# Nanobody mutations against a DUF3052 domain-containing protein

Target, a DUF3052 domain-containing protein: MSSTMSLAKKLNLKDGMKVRVVGKPADIDLDDVAVTSSPQAQALLVFVKTLAEVDAKCAPLIEAAKADRLAWAAYPKAGQMGTDLNRDVLWNHLEKQGIQGVRLVSIDAVWSAMRFRPAK

Starting nanobody, numbered sequentially along the chain: EVQLVESGGGLVQAGGSLRLFCAASGFDFDDYTDSWLRQAPGKRREWVALIDIFDKISYADSVKDRFTISRDNAKNTVSLQMNSLKPEDTAIYFCARTNSLVPGTGVSSYDYWGQGTQVTVSS

Here is the predicted structure of the unmutated complex.
């Protein structure tokens, strides 16, 4: 099923904004999203499959969210991948690290993304 | 383009029933909280009911046990069954939708809105 909204628009990327991407699976295309390796990027997208991967990969996500940059964690949708990670686990775990999940978007049939901002 | 369209409003006698429908189109997925709000003449828009992304349902105290919200994700519709209607239920009813994980019950909590459907309950 095709989407009428581009991935860049779903992720709230303004014209010319590039995304630092961490841990992207090989089978996902980000064709309409400009990618950068810059640690100063205004947007970050970190792919995590399990709770252990959240601990291993999300330090730059936490830093980006605390700087109030566009900070997204991509995670498997319910019923995908047989993982110990889900929306509530991700949200609760990162809240304890000082960032709060505030938005959900769909990337594709397998992956969703959650935006984080500083916790109050 | 995303769109929400309400239908099913009308005039009904007190004690009667009415069912509202909200048709969603152009949205990708079931990743939304869906809600009904209403606005009586001269009053602020107030929250009525919601069904969240996990299908958890909540109601305003004023409509609890009389109204039932439901959602059919295959048809992209949200419904509000309204029973035992009272004159104070007279309002324009709006469906609204948000992808926020911390939705409130206020107007500012919702990203997408229908145009509204009028419900009038006569005594």
């Amino acid at each position: 099923m095709s989407s009428t909204m581009s991935l860049a628009k779903k992720l709230n990327l303004k014209d010319g904004m590039k995304v630092r991407v961490v841990g992207k699976p090989a089978d996902i295309d980000l064709d309409d999203v400009a990618v950068t390796s810059s640690p100063q990027a205004q947007a970050l997208l970190v792919f995590v499959k399990t709770l252990a991967e959240v601990d291993a990969k999300c330090a730059p996500l936490i830093e980006a969210a605390k700087a109030d940059r566009l900070a997204w964690a991509a995670y498997p949708k319910a019923g995908q991948m047989g993982t110990d990670l889900n929306r509530d686990v991700l949200w609760n775990h990162l809240e304890k690290q000082g960032i709060q999940g505030v938005r959900l978007v769909s990337i594709d049939a397998v992956w969703s993304a959650m935006r984080f901002r500083p916790a109050k | 383009e995303v769109q929400l369209v309400e239908s099913g409003g009308g005039l009904v006698q007190a004690g009667g029933s009415l069912r509202l429908f909200c048709a969603a189109s152009g949205f990708d997925f079931d990743d939304y909280t869906d809600s009904w709000l209403r606005q009586a003449p001269g009053k602020r828009r107030e929250w009525v009911a919601l069904i969240d992304i996990f299908d958890k349902i909540s109601y305003a105290d004023s409509v609890k046990d009389r109204f039932t919200i439901s959602r059919d994700n295959a048809k992209n519709t949200v419904s509000l069954q309204m029973n035992s209607l009272k004159p104070e239920d007279t309002a324009i009813y709006f469906c609204a939708r948000t992808n926020s994980l911390v939705p409130g019950t206020g107007v500012s909590s919702y990203d997408y809105w229908g145009q509204g459907t009028q419900v009038t309950v006569s005594s």

The structures and binding effects described here, however plausible, were computed rather than measured.

## Round 1: Aspartate for Phe29

With aspartate in place of Phe29 in CDR1, the nanobody was predicted to bind more tightly. The starting design could not be placed reliably on the target. Asp29 now formed a salt bridge with target Lys10 and lay against target Ser106, hydrogen-bonding to its backbone. A carboxylate can pair with both an amine and a backbone NH, which probably helped fix the orientation. The mutation was kept.

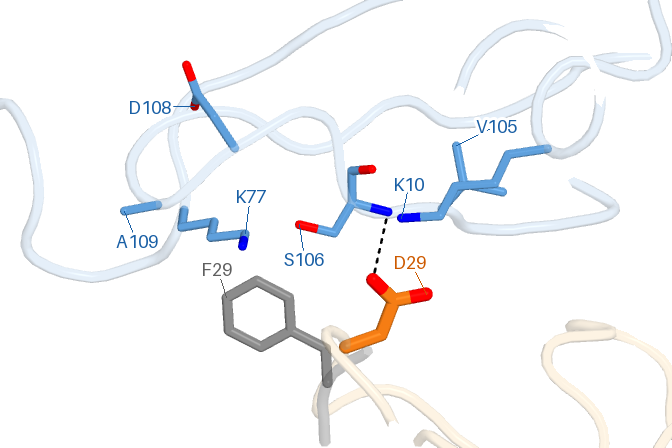
Aspartate (orange) in place of Phe29 (gray), with target residues including Lys10 and Ser106 in blue. The close-ups each come from a single predicted structure, whose polar contacts are dashed; only those that persist from model to model count as bonds in the text.

## Round 2: Tyrosine for Asp31, aspartate for Asn99, glutamine for Leu101

Modelling suggested that tyrosine in place of Asp31, aspartate in place of Asn99 and glutamine in place of Leu101 left affinity far lower, with no dependable binding geometry. In CDR1, Asp31 had paired with target Arg87. In CDR3, Asn99 had hydrogen-bonded to target Arg103 and Leu104, while Leu101 covered target Gly101 through Leu104 and Met114. Losing a salt bridge or making a packed side chain polar could each have been costly. All three were dropped.

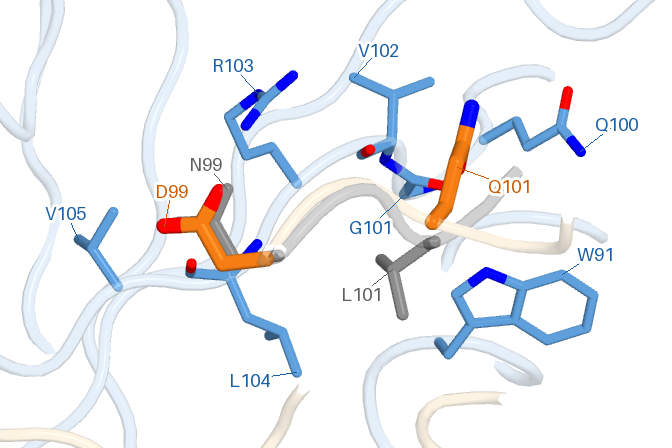
Glutamine in place of Leu101 and aspartate in place of Asn99, overlaid on the earlier pose beside target Gly101 through Val105.

## Round 3: Tyrosine for Ile53, serine for Asn99

Tyrosine in place of Ile53 with serine in place of Asn99 was expected to come out far behind the running best. Ile53, in CDR2, had rested on target Arg87 and Leu104, and Asn99 on target Arg103 and Leu104. The variant yielded no convincing complex. Tyrosine may have been too bulky or serine too short, and neither was retained.

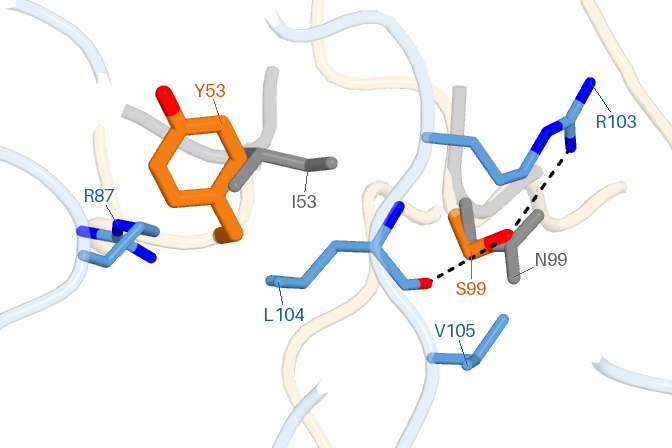
Serine in place of Asn99 and tyrosine in place of Ile53, with target Arg87, Arg103 and Leu104.

## Round 4: Aspartate for Ser100

For aspartate in place of Ser100 in CDR3, predicted binding was stronger than the running best's. Serine had only grazed target Val102 and Arg103, whereas aspartate formed a salt bridge with that arginine. Binder Asn99 lost its hydrogen bond to the same residue, but binder Asp30 paired with target Lys77 and binder Asp28 reached target Thr4. Better charge matching probably drove the gain, and Asp100 was carried forward.

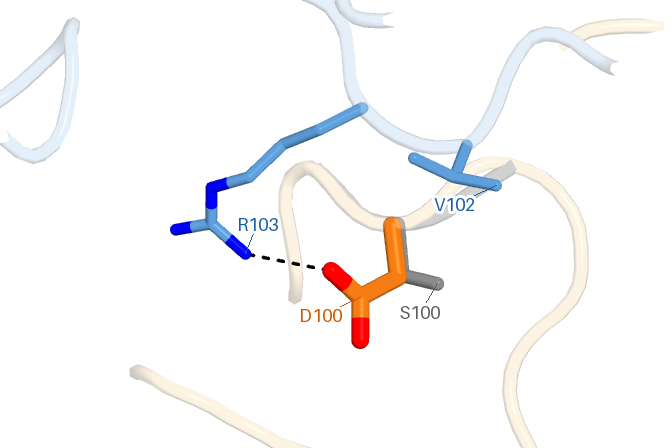
Aspartate in place of Ser100, with target Val102 and Arg103.

## Round 5: Leucine for Ile53

Leucine in place of Ile53 underperformed the running best in the predictions. The backbone hydrogen bond to target Arg87 survived, but packing against it did not. Binder Phe54 also left target Asp88, although binder Asn99 gained target Val105. Since the two isomers are similarly hydrophobic, shape seemed to matter here. Isoleucine stayed.

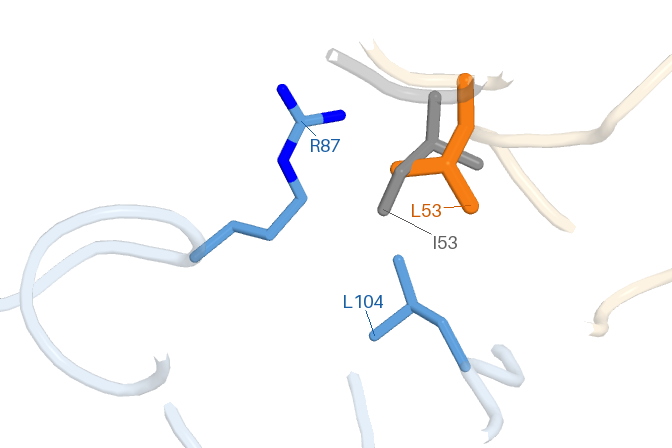
Leucine in place of Ile53, with target Arg87 and Leu104.

## Round 6: Asparagine for Asp28, isoleucine for Leu101

Asparagine in place of Asp28 and isoleucine in place of Leu101 were predicted to favor complex formation. In CDR1, Asn28 still touched target Thr4, with a hydrogen bond replacing the salt bridge to target Lys10. Ile101 preserved leucine's contacts and added target Trp91, while binder Asn99 stopped packing against target Arg103. The wider hydrophobic contact may have helped, but neither mutation was tried alone. Both were kept.

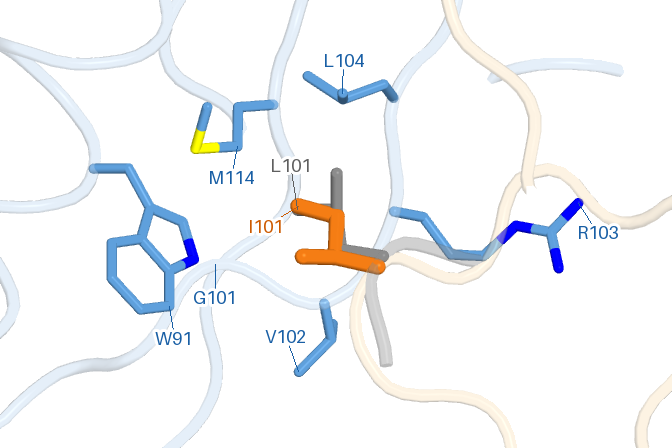
Isoleucine in place of Leu101, with target Trp91, Gly101 through Leu104 and Met114.

## Round 7: Tyrosine for Ile53, isoleucine for Thr98, histidine for Tyr112

With tyrosine in place of Ile53, isoleucine in place of Thr98 and histidine in place of Tyr112, predicted binding was far looser, and the nanobody had no reliable placement. Ile53 had sat against target Arg87 and Leu104, whereas CDR3 residues Thr98 and Tyr112 only brushed target Arg103 and Met5, respectively. Tyr53, shared with round 3, was the likeliest cause, though unproven. The set was discarded.

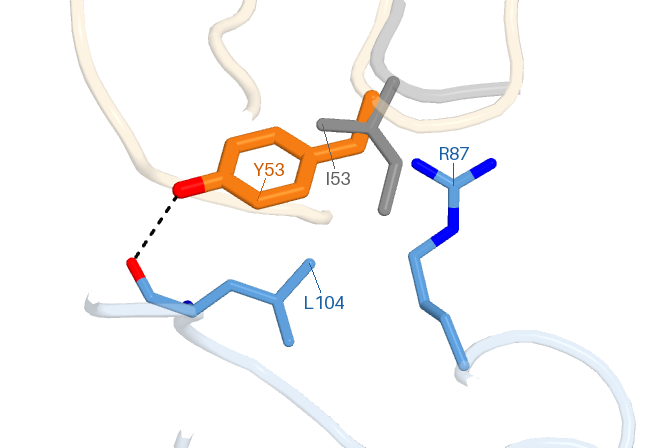
Tyrosine in place of Ile53, with target Arg87 and Leu104.

## Round 8: Serine for Asp31

Serine in place of Asp31 left modelled affinity lower than before. Aspartate had formed a salt bridge with target Arg87 and leaned on target Leu104, while the shorter, neutral serine scarcely reached either. This suggested that the helical arginine needed an acidic partner, and Asp31 remained.

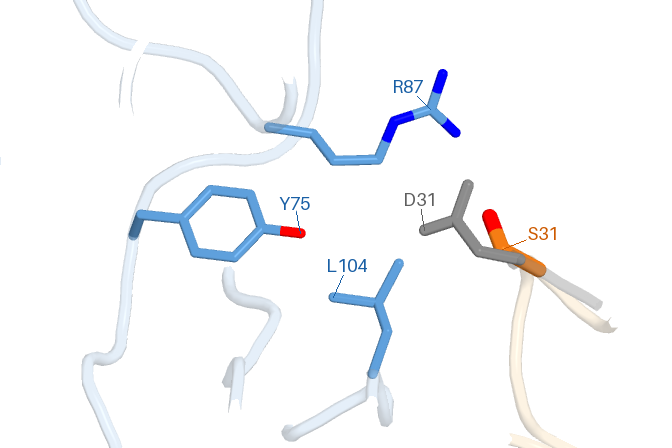
Serine in place of Asp31, with target Tyr75, Arg87 and Leu104.

## Round 9: Threonine for Val107

Threonine in place of Val107 was expected to come out about level with the running best. Neither side chain at this CDR3 position made lasting contact with the target, which probably made the added hydroxyl immaterial. Valine was retained.

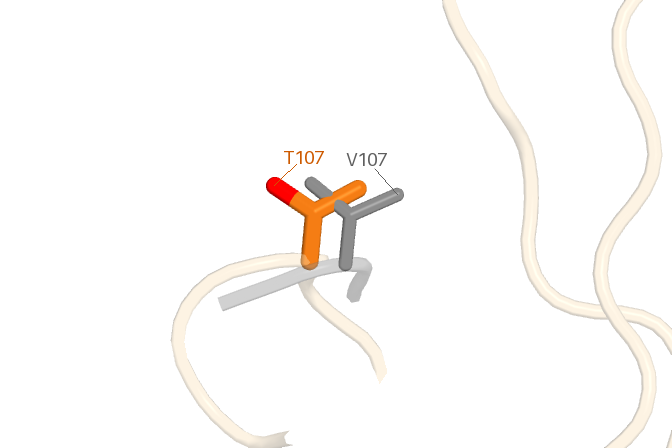
Threonine in place of Val107, with no target residue near enough to draw.

## Round 10: Methionine for Ile53, phenylalanine for Asn99 and Tyr112

For methionine in place of Ile53 and phenylalanine in place of both Asn99 and Tyr112, expected binding was stronger. Phe99 gave up one hydrogen bond to target Leu104 but kept the backbone pairing, and spread across target Met5, Lys10, Arg103 and Val105. An aromatic ring suits such nonpolar side chains and the aliphatic stems of basic ones.

Phe112 settled against target Met5. Met53 still touched target Leu104 and hydrogen-bonded through its backbone to target Arg87, without packing on the latter. Binder Asn28 lost target Thr4 and Lys10, and binder Asp29 lost target Val105. All three mutations were carried forward.

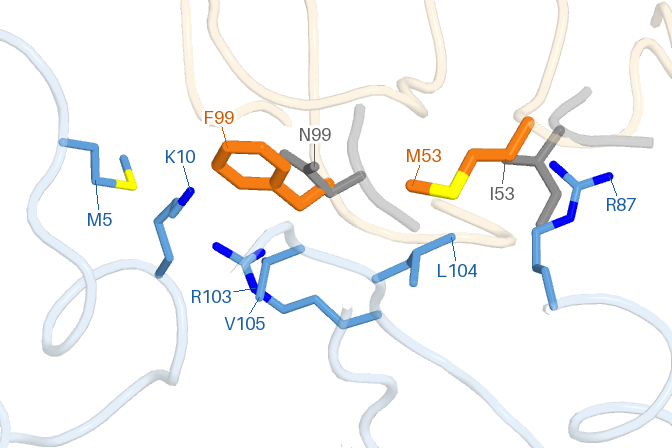
Phenylalanine in place of Asn99 and methionine in place of Ile53, with target Met5, Lys10, Arg87 and Arg103 through Val105.

## Round 11: Tryptophan for Asp100

Tryptophan in place of Asp100 fell far short of the running best in predicted binding. The indole lay against target Val102 and Arg103, but the salt bridge to that arginine vanished. Packing was also lost between binder Asp30 and target Lys77, and between binder Phe99 and target Met5. As in round 4, charge appeared to be what counted, and aspartate stayed.

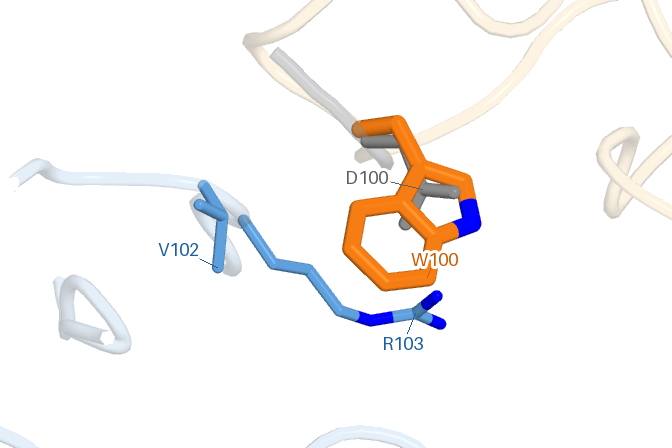
Tryptophan in place of Asp100, with target Val102 and Arg103.

## Round 12: Tyrosine for Asp30, glutamate for Asp111

Tyrosine in place of Asp30 and glutamate in place of Asp111 were computed to strongly disfavor complex formation. Tyr30 forfeited the salt bridge with target Lys77 and found no stable partner. In CDR3, Glu111 kept the salt bridge to target Arg103 but lost contact with target Met5. The missing CDR1 charge seemed the larger problem, although the effects were not separated. Neither was kept.

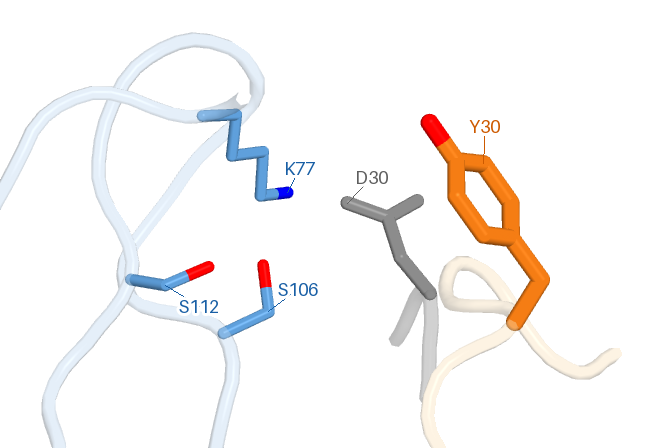
Tyrosine in place of Asp30, with target Lys77, Ser106 and Ser112.

## Round 13: Asparagine for Phe99

With asparagine back in place of Phe99, the nanobody was predicted to bind more loosely. Asn99 regained its extra hydrogen bond to the target Leu104 backbone and, like binder Asp29, touched target Val105. However, the ring's contacts with target Met5, Lys10 and Arg103 disappeared. This reversal isolated a benefit from Phe99, probably its broader packing, and phenylalanine remained.

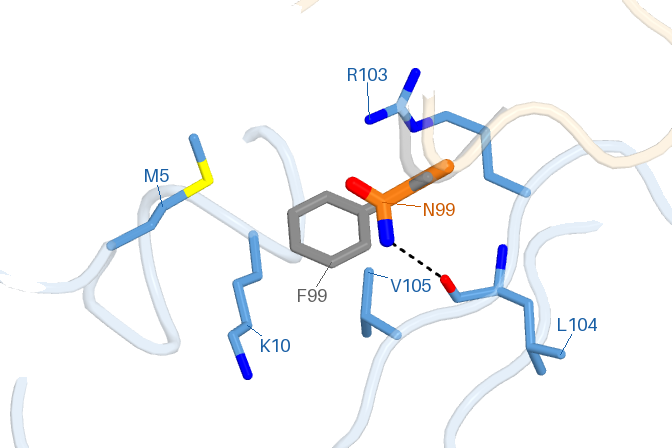
Asparagine in place of Phe99, with target Met5, Lys10 and Arg103 through Val105.

## Round 14: Valine for Ile101, tryptophan for Val102, histidine for Phe112

Valine in place of Ile101, tryptophan in place of binder Val102 and histidine in place of Phe112 left modelled affinity roughly where it was. Val101 kept the packing and backbone bond to target Val102 and touched target Trp91, but lost target Gly101, Arg103, Leu104 and Met114. Trp102 reached target Trp91 and Gln100 from a previously marginal position, while His112 only skimmed target Ser3 and Met5. Gains and losses may have cancelled, and the set was not adopted.

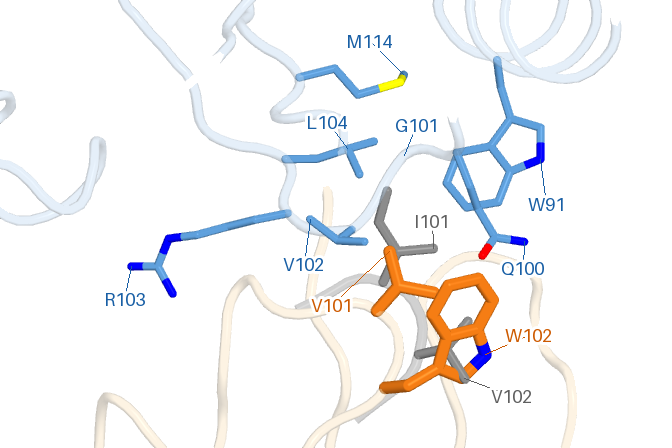
Valine in place of Ile101 and tryptophan in place of binder Val102, with target Trp91, Gln100 through Leu104 and Met114.

## Round 15: Leucine for Asp29 and Phe54, methionine for Phe99

Leucine in place of both Asp29 and Phe54, with methionine in place of Phe99, was expected to trail the running best by a wide margin. No trustworthy complex emerged. The mutations removed the acid paired with target Lys10, the CDR2 ring on target Arg87 and Trp91, and the CDR3 ring on target Met5 and Val105. Any of these losses could have contributed, and all three mutations were rejected.

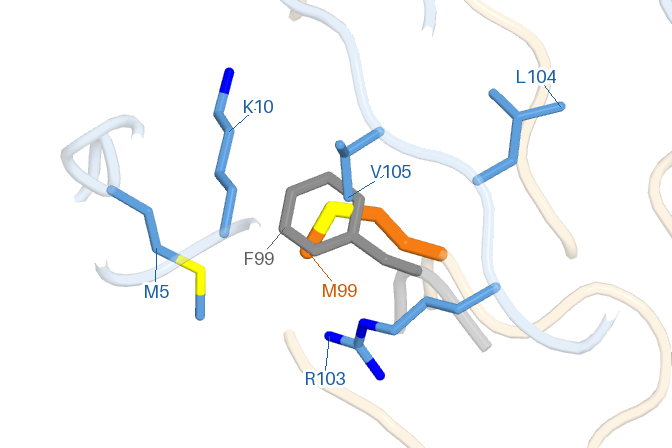
Methionine in place of Phe99, with target Met5, Lys10 and Arg103 through Val105.

## The resulting design and what the target wanted

The overall best came from round 10 and carried Asn28, Asp29, Met53, Phe99, Asp100, Ile101 and Phe112. It had a confidently modelled interface and far better predicted binding than the start.

Final sequence: EVQLVESGGGLVQAGGSLRLFCAASGFNDDDYTDSWLRQAPGKRREWVALIDMFDKISYADSVKDRFTISRDNAKNTVSLQMNSLKPEDTAIYFCARTFDIVPGTGVSSYDFWGQGTQVTVSS

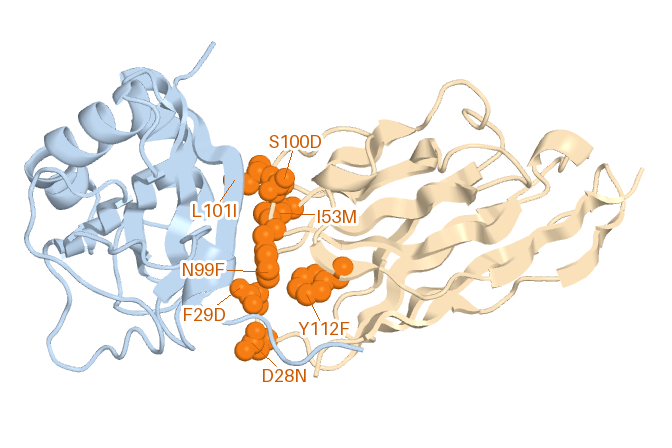
The final complex, with the target pale blue, the binder pale orange and side chains that differ from the start as orange spheres.

The predictions favored acids facing the target's basic residues: binder Asp29, Asp30 and Asp31 against target Lys10, Lys77 and Arg87, respectively, and binder Asp100 and Asp111 against target Arg103. Single mutations supported positions 29, 31 and 100 most directly.

They also favored a CDR3 whose backbone paired with the target strand at Val102 and Leu104, carrying an aromatic ring at binder position 99 and an aliphatic side chain at 101. Binder Met53, Phe54 and Phe112 added hydrophobic contact with target Leu104, Trp91 and Met5, respectively.

The predictions argued against neutral replacements for the paired acids, leucine at binder position 53 and asparagine at 99. Tyrosine at 53 and glutamine at 101 also looked worth avoiding, although both were tried only alongside other mutations.